The target was a HigA family antidote from Pseudomonadota, the antitoxin of a bacterial toxin–antitoxin module. Its site was a polar, charged surface of helices and adjoining loops, approached here by an antibody Fv.

Target sequence, possibly a single domain of the protein: MNPIDGLRPVHPGEILCEDFLVPLGLSVNALAHALRVPATRLHEVVKERRAVTPDTALRLARYFGADAQSWLIFRPAST

Starting antibody: VH: EVQLVESGGGLVQPGGSLRLSCAASGFTLSNYRMNWVRQAPGKGLEWVSYINEEGEIIYYADSVKGRFTISRDNAKNSLYLQMNSLRAEDTAVYYCARDSDPELYSPGSLPFEYWGQGTLVTVSS VL: DIVMTQSPLSLPVTPGEPASISCRSSQSLVDIDGYNFLDWYLQKPGQSPQLLIYLASNRASGVPDRFSGSGSGTDFTLKISRVEAEDVGVYYCMQDTKRFTFGQGTRLEIK

This is the structural model for those sequences.
Amino acid sequence: MNPIDGLRPVHPGEILCEDFLVPLGLSVNALAHALRVPATRLHEVVKERRAVTPDTALRLARYFGADAQSWLIFRPAST
Amino acid sequence: EVQLVESGGGLVQPGGSLRLSCAASGFTLSNYRMNWVRQAPGKGLEWVSYINEEGEIIYYADSVKGRFTISRDNAKNSLYLQMNSLRAEDTAVYYCARDSDPELYSPGSLPFEYWGQGTLVTVSS
Amino acid sequence: DIVMTQSPLSLPVTPGEPASISCRSSQSLVDIDGYNFLDWYLQKPGQSPQLLIYLASNRASGVPDRFSGSGSGTDFTLKISRVEAEDVGVYYCMQDTKRFTFGQGTRLEIK
């Protein structure tokens, strides 16, 4: 069994989509509206083409009750 | 008028290096994600590399990873592709392409709206 | 990686007749908002590619309405209701989910 800390770098957009949006049935458009951020920017985060800014990280943390720092960090991975 | 002009193509031997430039005009490069796309003679299109507005997120096709480096100089309104350890299979016309204007397209859609004319790179002994 | 497969690869058409090009992806291109991240490009002879269709079915600015896109998930179609001589070239689909992958191209020509 491979250690968890040997994973490839993971953009927070993958975590947002797979661990929050999909399980909750929450669309990117609906989340963008709730956070009062431009929908295009949040779609770009989910597509892993835009970094999460500190402002967006704070809004995500407030909305989901999670730590803002976790939205700013890419975790390392192994192949 | 939006324009993208590639330059720096030419003939190079295998193992050599070449630096491509893409000069942008009619828009502010720092507002857009940029890509390199190549096309071998008589073949289809192959995406090569992506760089976001600030250069903090960069992706490469597996075929070029470790050999090519995309970069941008927003002050010069220019995009670059440094190509090292060139191989015969890198022979292609190289295009720079700008993603869409986010104000004109639906959320989440950033197709390659503008393309340069391309610059030919030939890798041959 | 997502593999994009086009058919046919060569499409001779009589002027004025319809044409249809298929594009299939190895993975679903639809997102949680229902957007299908599939684009179509045309490369006319001697020219750079130009955008035709984005989000599977939306025509880009200046694209004639004889071009239409449809499909969802893994199967997509580009249709030309009446082929004109200016439509000659190679048509590419491209998936645009996270990375970018082109299909092999479909060469449309007048027979």

Residues are numbered sequentially along each chain, not by an antibody convention. All structures were modelled, and every outcome reflects a computed assessment of the interface rather than a measured affinity.

Initially, the light-chain CDR-L1 loop lay against target Ser27 to Asn29, while CDR-L3 met target Lys47 to Arg49. Heavy-chain CDR-H2 covered target Glu48 to Ala51, and CDR-H3 reached helical residues from target Ala39 to Lys47. Each candidate was compared with its parent, the best design up to that point.

## Candidate 1

Heavy-chain p.Leu110Phe with light-chain p.Ile32Asn came out ahead in the prediction and became the parent. In CDR-H3, leucine had rested on target Glu44, and the larger ring also reached target Lys47. In CDR-L1, asparagine gave up isoleucine's packing on target Leu21, stayed against Ser27 and hydrogen-bonded to the Leu26 backbone. An amide plausibly suited this loop's available backbone groups, although either edit could have supplied the gain.

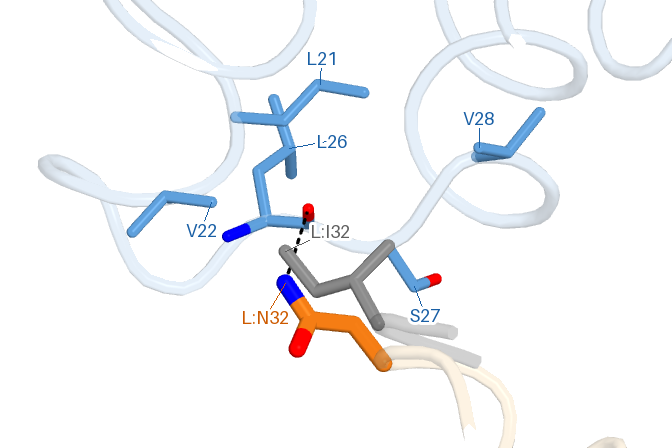
Light-chain p.Ile32Asn is shown near target Leu21, Leu26 and Ser27, with the old side chain gray, the new one orange and target residues blue. Throughout, dashed lines are the polar contacts of just the one model drawn; the text goes by what most predictions agree on, which may be fewer bonds.

## Candidate 2

Heavy-chain p.Glu103Asp and p.Phe110Leu together were expected to reduce affinity, so the parent stayed. Neither acid at CDR-H3 position 103 held a lasting target contact. Leucine lost the ring's packing on target Glu44 and Lys47 and only grazed Arg49, while heavy-chain Pro107 left target Ala39. Looser seating of this loop may have been the cost.

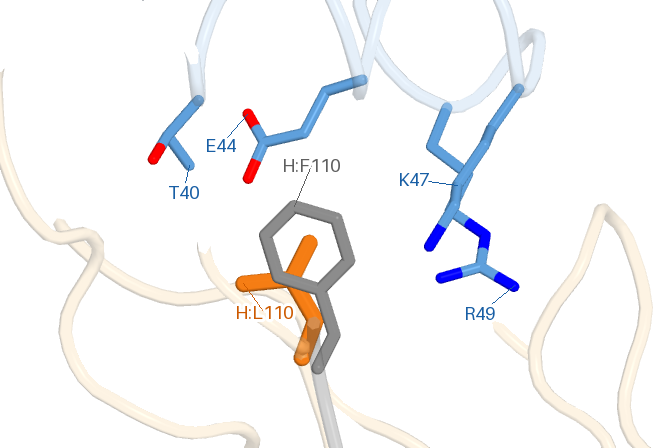
Heavy-chain p.Phe110Leu is shown with target Glu44, Lys47 and Arg49.

## Candidate 3

Heavy-chain p.Pro102Thr and p.Phe110Tyr, combined with light-chain p.Asp31Tyr and p.Asn32Ile, gave a far poorer predicted binder that was set aside. No reliable binding arrangement emerged. In the parent, heavy-chain Pro102 had lain against target Thr40, and light-chain Asp31 had brushed target His43. Isoleucine could not have made the side-chain hydrogen bonds of light-chain Asn32, but the starting design had accommodated it, so that edit alone was an unlikely explanation.

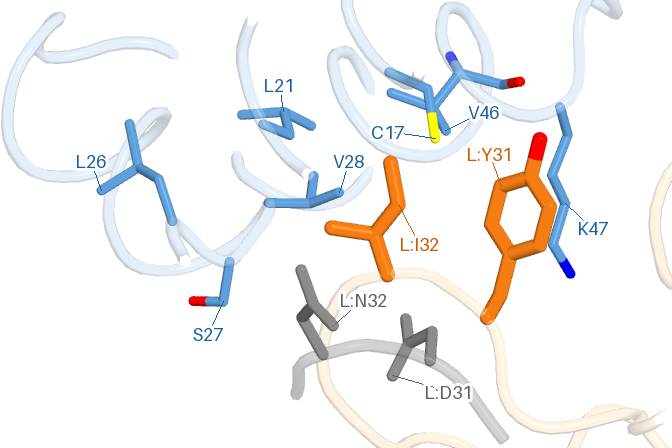
Light-chain p.Asn32Ile and p.Asp31Tyr are laid onto the parent's pose near target Leu21, Leu26 and Ser27.

## Candidate 4

Heavy-chain p.Phe110Asp with light-chain p.Asp31Gly, p.Asn32Asp and p.Asp33Glu underperformed severely in silico and was dropped. Its placement on the target was uncertain. Light-chain Asp33 had hydrogen-bonded to target Ser27, Asn29 and the backbone of Val28 and Asn29, a fit that a longer acid might have disturbed. Aspartate at heavy-chain 110 could also have been repelled by target Glu44.

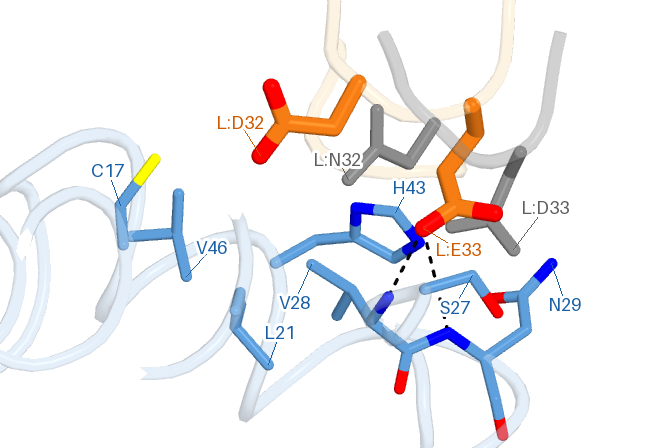
Light-chain p.Asp33Glu and p.Asn32Asp are shown near target Ser27, Val28 and Asn29.

## Candidate 5

With heavy-chain p.Pro102Asp and p.Phe110Leu, the design was inferior by the score and did not replace the parent. Proline had touched only target Thr40. Aspartate added packing on Glu44 and Arg50, a salt bridge to Arg50 and a backbone hydrogen bond with Arg41. However, heavy-chain Leu110 held no lasting contact, and light-chain Asn32 lost its bond to target Leu26. The local gains apparently failed to offset losses elsewhere.

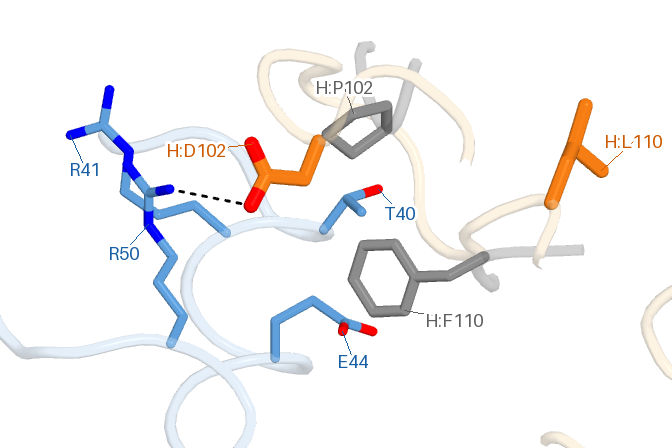
Heavy-chain p.Pro102Asp and p.Phe110Leu are shown near target Thr40, Arg41, Glu44 and Arg50, with the parent laid onto the new pose.

## Candidate 6

Light-chain p.Asp33Leu and p.Lys98Trp were expected to reduce affinity sharply and were not kept. The complex could not be modelled with confidence. Leucine lacked the oxygens that had engaged target Ser27 to Asn29, and tryptophan in CDR-L3 lacked the charge that had paired with target Glu48. Hydrophobic bulk probably made a poor substitute at one or both polar sites.

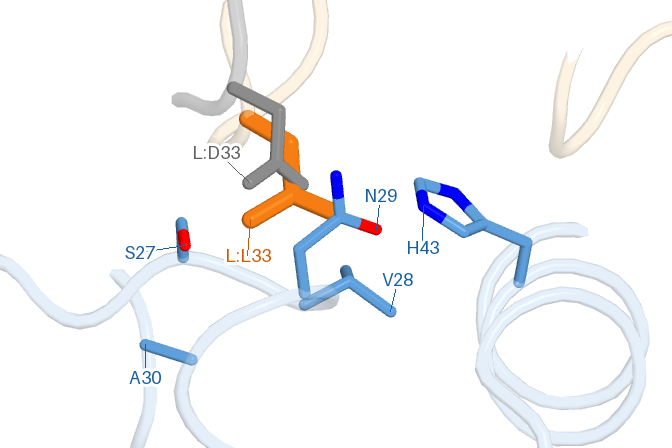
Light-chain p.Asp33Leu is laid onto the parent's pose beside target Ser27, Val28 and Asn29.

## Candidate 7

Heavy-chain p.Tyr59Asp and p.Gly108Ser, together with light-chain p.Asn32Thr and p.Tyr35Gly, came out far behind in the prediction, leaving the parent unchanged. No dependable pose was found. Heavy-chain Tyr59 had bonded to the target Glu48 backbone, and heavy-chain Gly108 to target Lys47. Light-chain Tyr35 had bonded to target Asn29 and leaned on His43, which glycine could not reproduce. The loss could not be traced to any one edit.

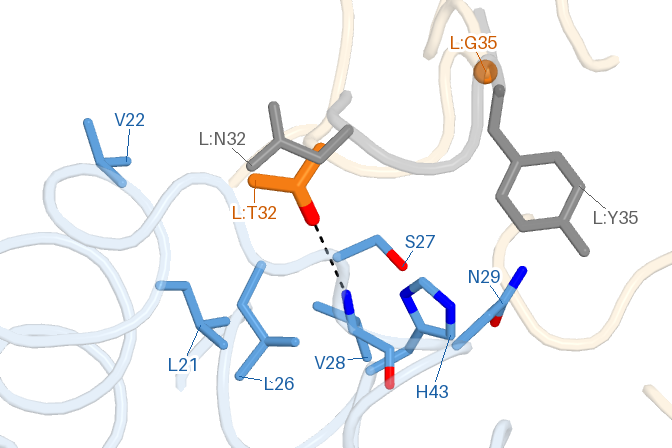
Light-chain p.Asn32Thr and p.Tyr35Gly are shown near target Leu26, Ser27, Asn29 and His43.

## Candidate 8

Heavy-chain p.Tyr59Pro and p.Pro102Asp yielded a better predicted binder, which became the parent. Proline surrendered tyrosine's contacts with target Glu48, and aspartate only skimmed target Thr40, so neither explained the gain directly. Instead, CDR-H2 contacts shifted. Heavy-chain Asn52 took over from Tyr50 in bonding to the target Arg49 backbone. Heavy-chain Glu56 replaced Ile57 against target Arg50 and bonded to the Ala51 backbone. Proline's restricted backbone may have encouraged this arrangement.

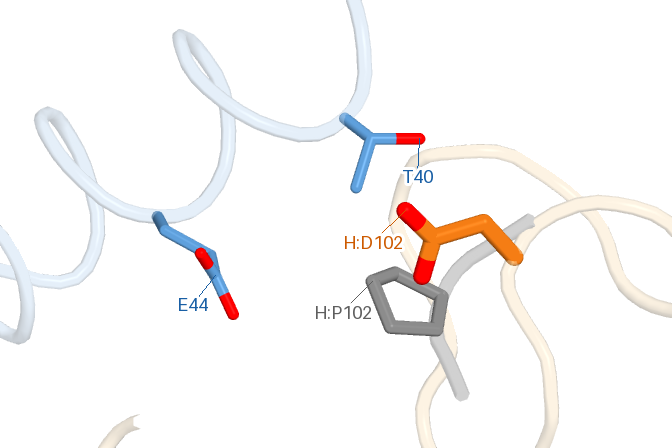
Heavy-chain p.Pro102Asp is shown with target Thr40 and Glu44.

## Candidate 9

Heavy-chain p.Gly108Arg with light-chain p.Asp33Glu, p.Tyr35Phe and p.Phe100Ile underperformed in silico and was discarded. Arginine replaced glycine's backbone bond to target Lys47 with a nearby like charge. On the light chain, Glu33 lost the bonds to the target Asn29 side chain and Val28 backbone. Phe35, lacking a hydroxyl, merely packed on target Asn29, and Ile100 hardly reached target Arg49. Each change could have contributed, as could the withdrawal of heavy-chain Glu56 from target Arg50 and Ala51.

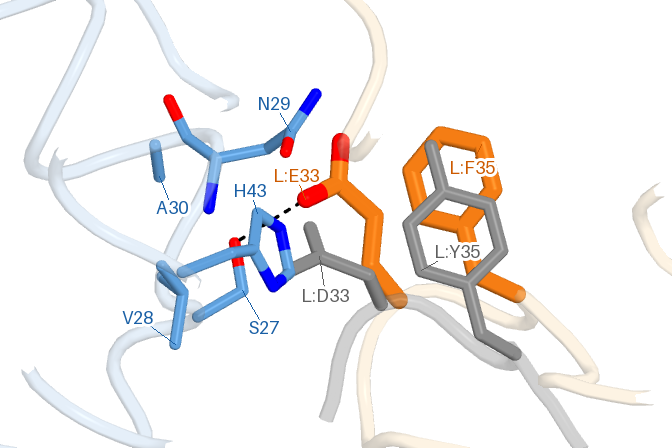
Light-chain p.Asp33Glu and p.Tyr35Phe are shown with target Ser27, Asn29 and His43.

## Candidate 10

Heavy-chain p.Phe110Leu and p.Phe112Met proved far inferior by the score, and the parent remained. Leucine packed on target Thr40 and Glu44, as phenylalanine did in this parent, and neither residue at 112 steadily touched the target. Heavy-chain Arg33 did approach the like-charged target Arg49, but the contacts hardly explained so large a loss. Phe112 may have supported CDR-H3 from within.

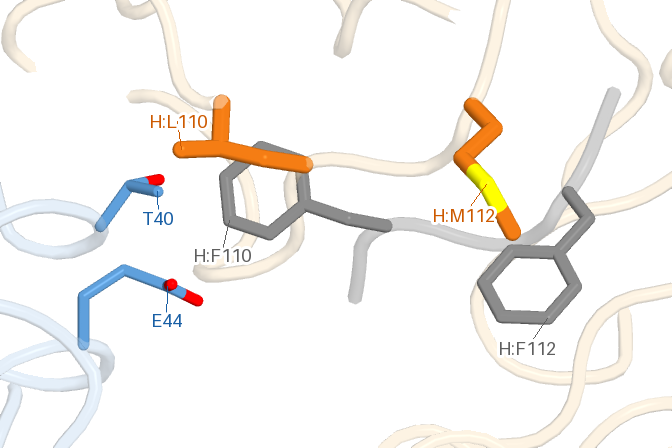
Heavy-chain p.Phe110Leu and p.Phe112Met are shown with target Thr40 and Glu44.

## Candidate 11

Heavy-chain p.Glu56Leu and p.Phe110His made a poorer predicted binder that was not carried forward. Histidine gained a hydrogen bond to target Glu44 but left Thr40. Leucine in CDR-H2 scarcely met target Ala51, losing glutamate's bond to that backbone and its packing on Arg50. An acid probably suited this arginine-rich loop better. Heavy-chain Arg33 again neared target Arg49.

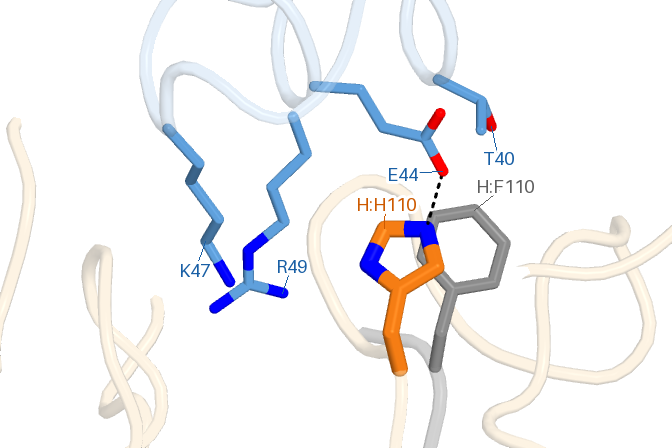
Heavy-chain p.Phe110His is shown with target Thr40, Glu44, Lys47 and Arg49.

## Candidate 12

Pairing heavy-chain p.Phe110His with light-chain p.Lys98Asn was expected to reduce affinity greatly, so the parent stood. The model offered no trustworthy pose. Because the same histidine had accompanied a smaller loss in candidate 11, suspicion fell on the short, neutral asparagine, which could not retain lysine's salt bridge to target Glu48.

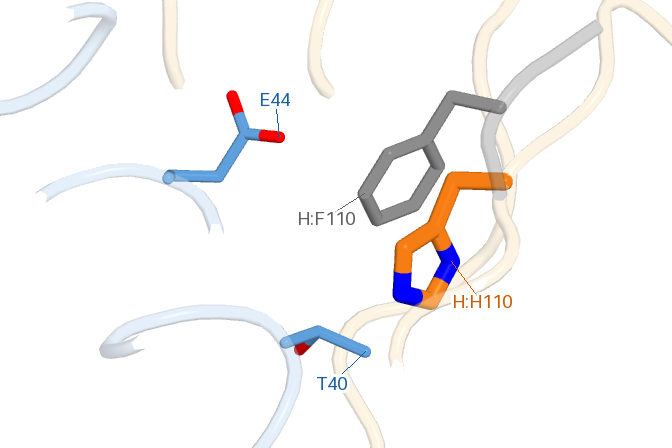
Heavy-chain p.Phe110His is shown beside target Thr40 and Glu44.

## Candidate 13

Heavy-chain p.Glu103Asp, p.Leu104Asp, p.Ser106Pro and p.Phe110Leu together outperformed the parent in silico and replaced it. Positions 103, 104 and 106 had no persistent target contact before or after, and leucine preserved the packing on target Thr40 and Glu44. The contacts therefore did not explain the gain. Proline may have stiffened CDR-H3, or the added negative charge may have complemented the site's basic residues. Leu110 had appeared in several poorer candidates, so its value seemed to depend on the accompanying edits.

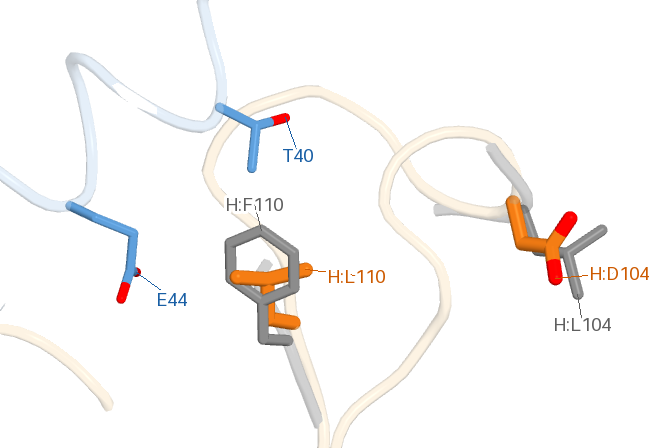
Heavy-chain p.Phe110Leu and p.Leu104Asp are shown with target Thr40 and Glu44.

## Candidate 14

Light-chain p.Asp96Thr and p.Arg99Ser came out about level in the prediction, and the parent was retained. Threonine lost aspartate's salt bridges to target Lys47 and Arg49 but hydrogen-bonded to those residues through its backbone. Position 99 only brushed target Arg49 in either form. The salt bridges appeared dispensable here, perhaps offset by backbone bonding, the removal of arginine's positive charge or new packing of heavy-chain Ile57 on target Ser78.

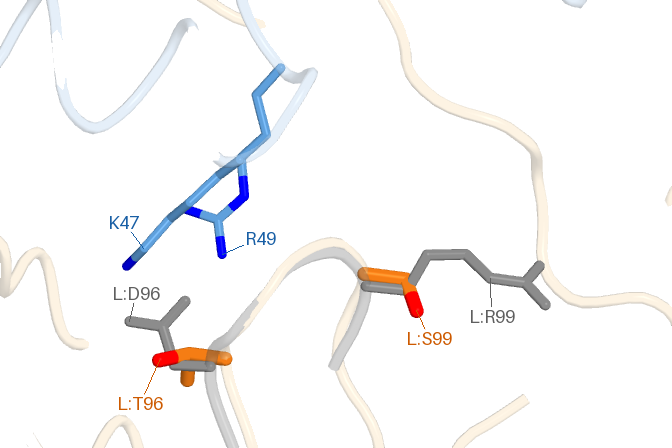
Light-chain p.Asp96Thr and p.Arg99Ser are shown with target Lys47 and Arg49.

## Candidate 15

Heavy-chain p.Asp102Phe with light-chain p.Asp33Asn came out behind in the prediction and was not adopted. Phenylalanine extended the packing from target Thr40 to Arg41 but removed a negative charge. Asparagine kept bonds to target Ser27 and the Asn29 backbone, losing those to the Asn29 side chain and Val28 backbone. A carboxylate may have been better at accepting hydrogen bonds from the exposed backbone at this helix's start.

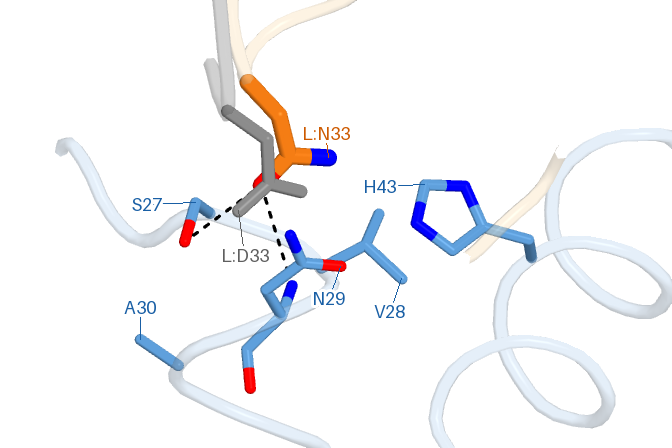
Light-chain p.Asp33Asn is shown with target Ser27, Val28 and Asn29.

## Candidate 16

Heavy-chain p.Glu56Ser and light-chain p.Lys98Asn produced a much poorer predicted binder, and the parent stayed. Serine lost glutamate's hold on target Arg50 and the Ala51 backbone. Asparagine kept the backbone bond to target Arg49, but traded lysine's packing on target Lys47 and Glu48, and its salt bridge, for a hydrogen bond to Glu48. Lost reach and charge at these positions probably outweighed a new salt bridge between heavy-chain Arg33 and target Glu44.

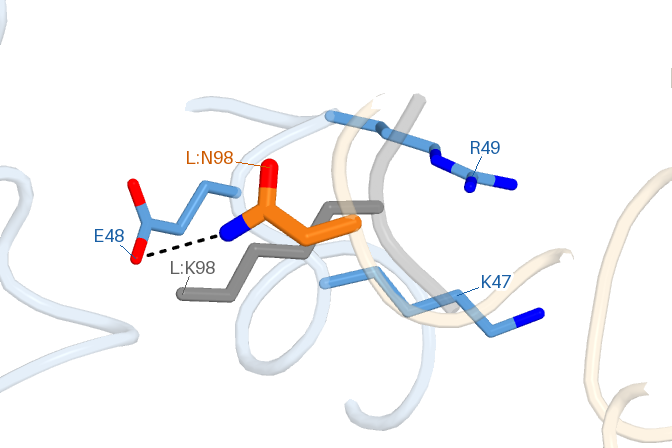
Light-chain p.Lys98Asn is shown with target Lys47, Glu48 and Arg49.

## What the predictions favored

Candidate 13 was the best design overall, with a confidently modelled interface and a score far superior to the start. It carried heavy-chain p.Tyr59Pro, p.Pro102Asp, p.Glu103Asp, p.Leu104Asp and p.Ser106Pro, plus light-chain p.Ile32Asn. Heavy-chain 110 had returned to leucine.

Final antibody: VH: EVQLVESGGGLVQPGGSLRLSCAASGFTLSNYRMNWVRQAPGKGLEWVSYINEEGEIIPYADSVKGRFTISRDNAKNSLYLQMNSLRAEDTAVYYCARDSDDDDYPPGSLPFEYWGQGTLVTVSS VL: DIVMTQSPLSLPVTPGEPASISCRSSQSLVDNDGYNFLDWYLQKPGQSPQLLIYLASNRASGVPDRFSGSGSGTDFTLKISRVEAEDVGVYYCMQDTKRFTFGQGTRLEIK

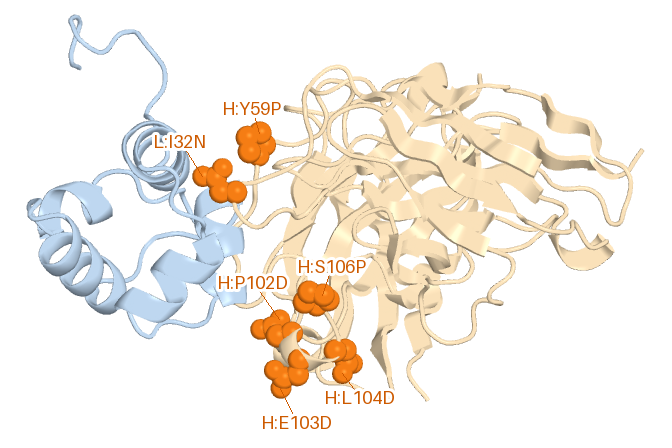
The final complex is shown with the target pale blue, the antibody pale orange and side chains that differ from the start as orange spheres.

Because edits always came in groups, the preferences at individual positions remained inferences. On the light chain, the predictions favored a short acid at 33, flanked by Asn32 and Tyr35, to hydrogen-bond with target Leu26 to Asn29. They also favored a long, positive side chain at 98 for target Glu48, with Phe100 against target Arg49. Every candidate that replaced Asp33 or Lys98 fell behind, whereas light-chain 96 and 99 tolerated small polar residues together.

On the heavy chain, the predictions favored Asn52 and Glu56 along the backbone of target Arg49 and Ala51, with Glu53 and Glu54 paired to target Arg50 and Arg41. They suited an acidic, proline-containing CDR-H3, with glycine at 108 and leucine or phenylalanine at 110 against target Thr40 and Glu44. They argued against hydrophobic replacements for the polar anchors at light-chain 33 and 98 and heavy-chain 56, and against added like charges beside target Lys47 or Glu44.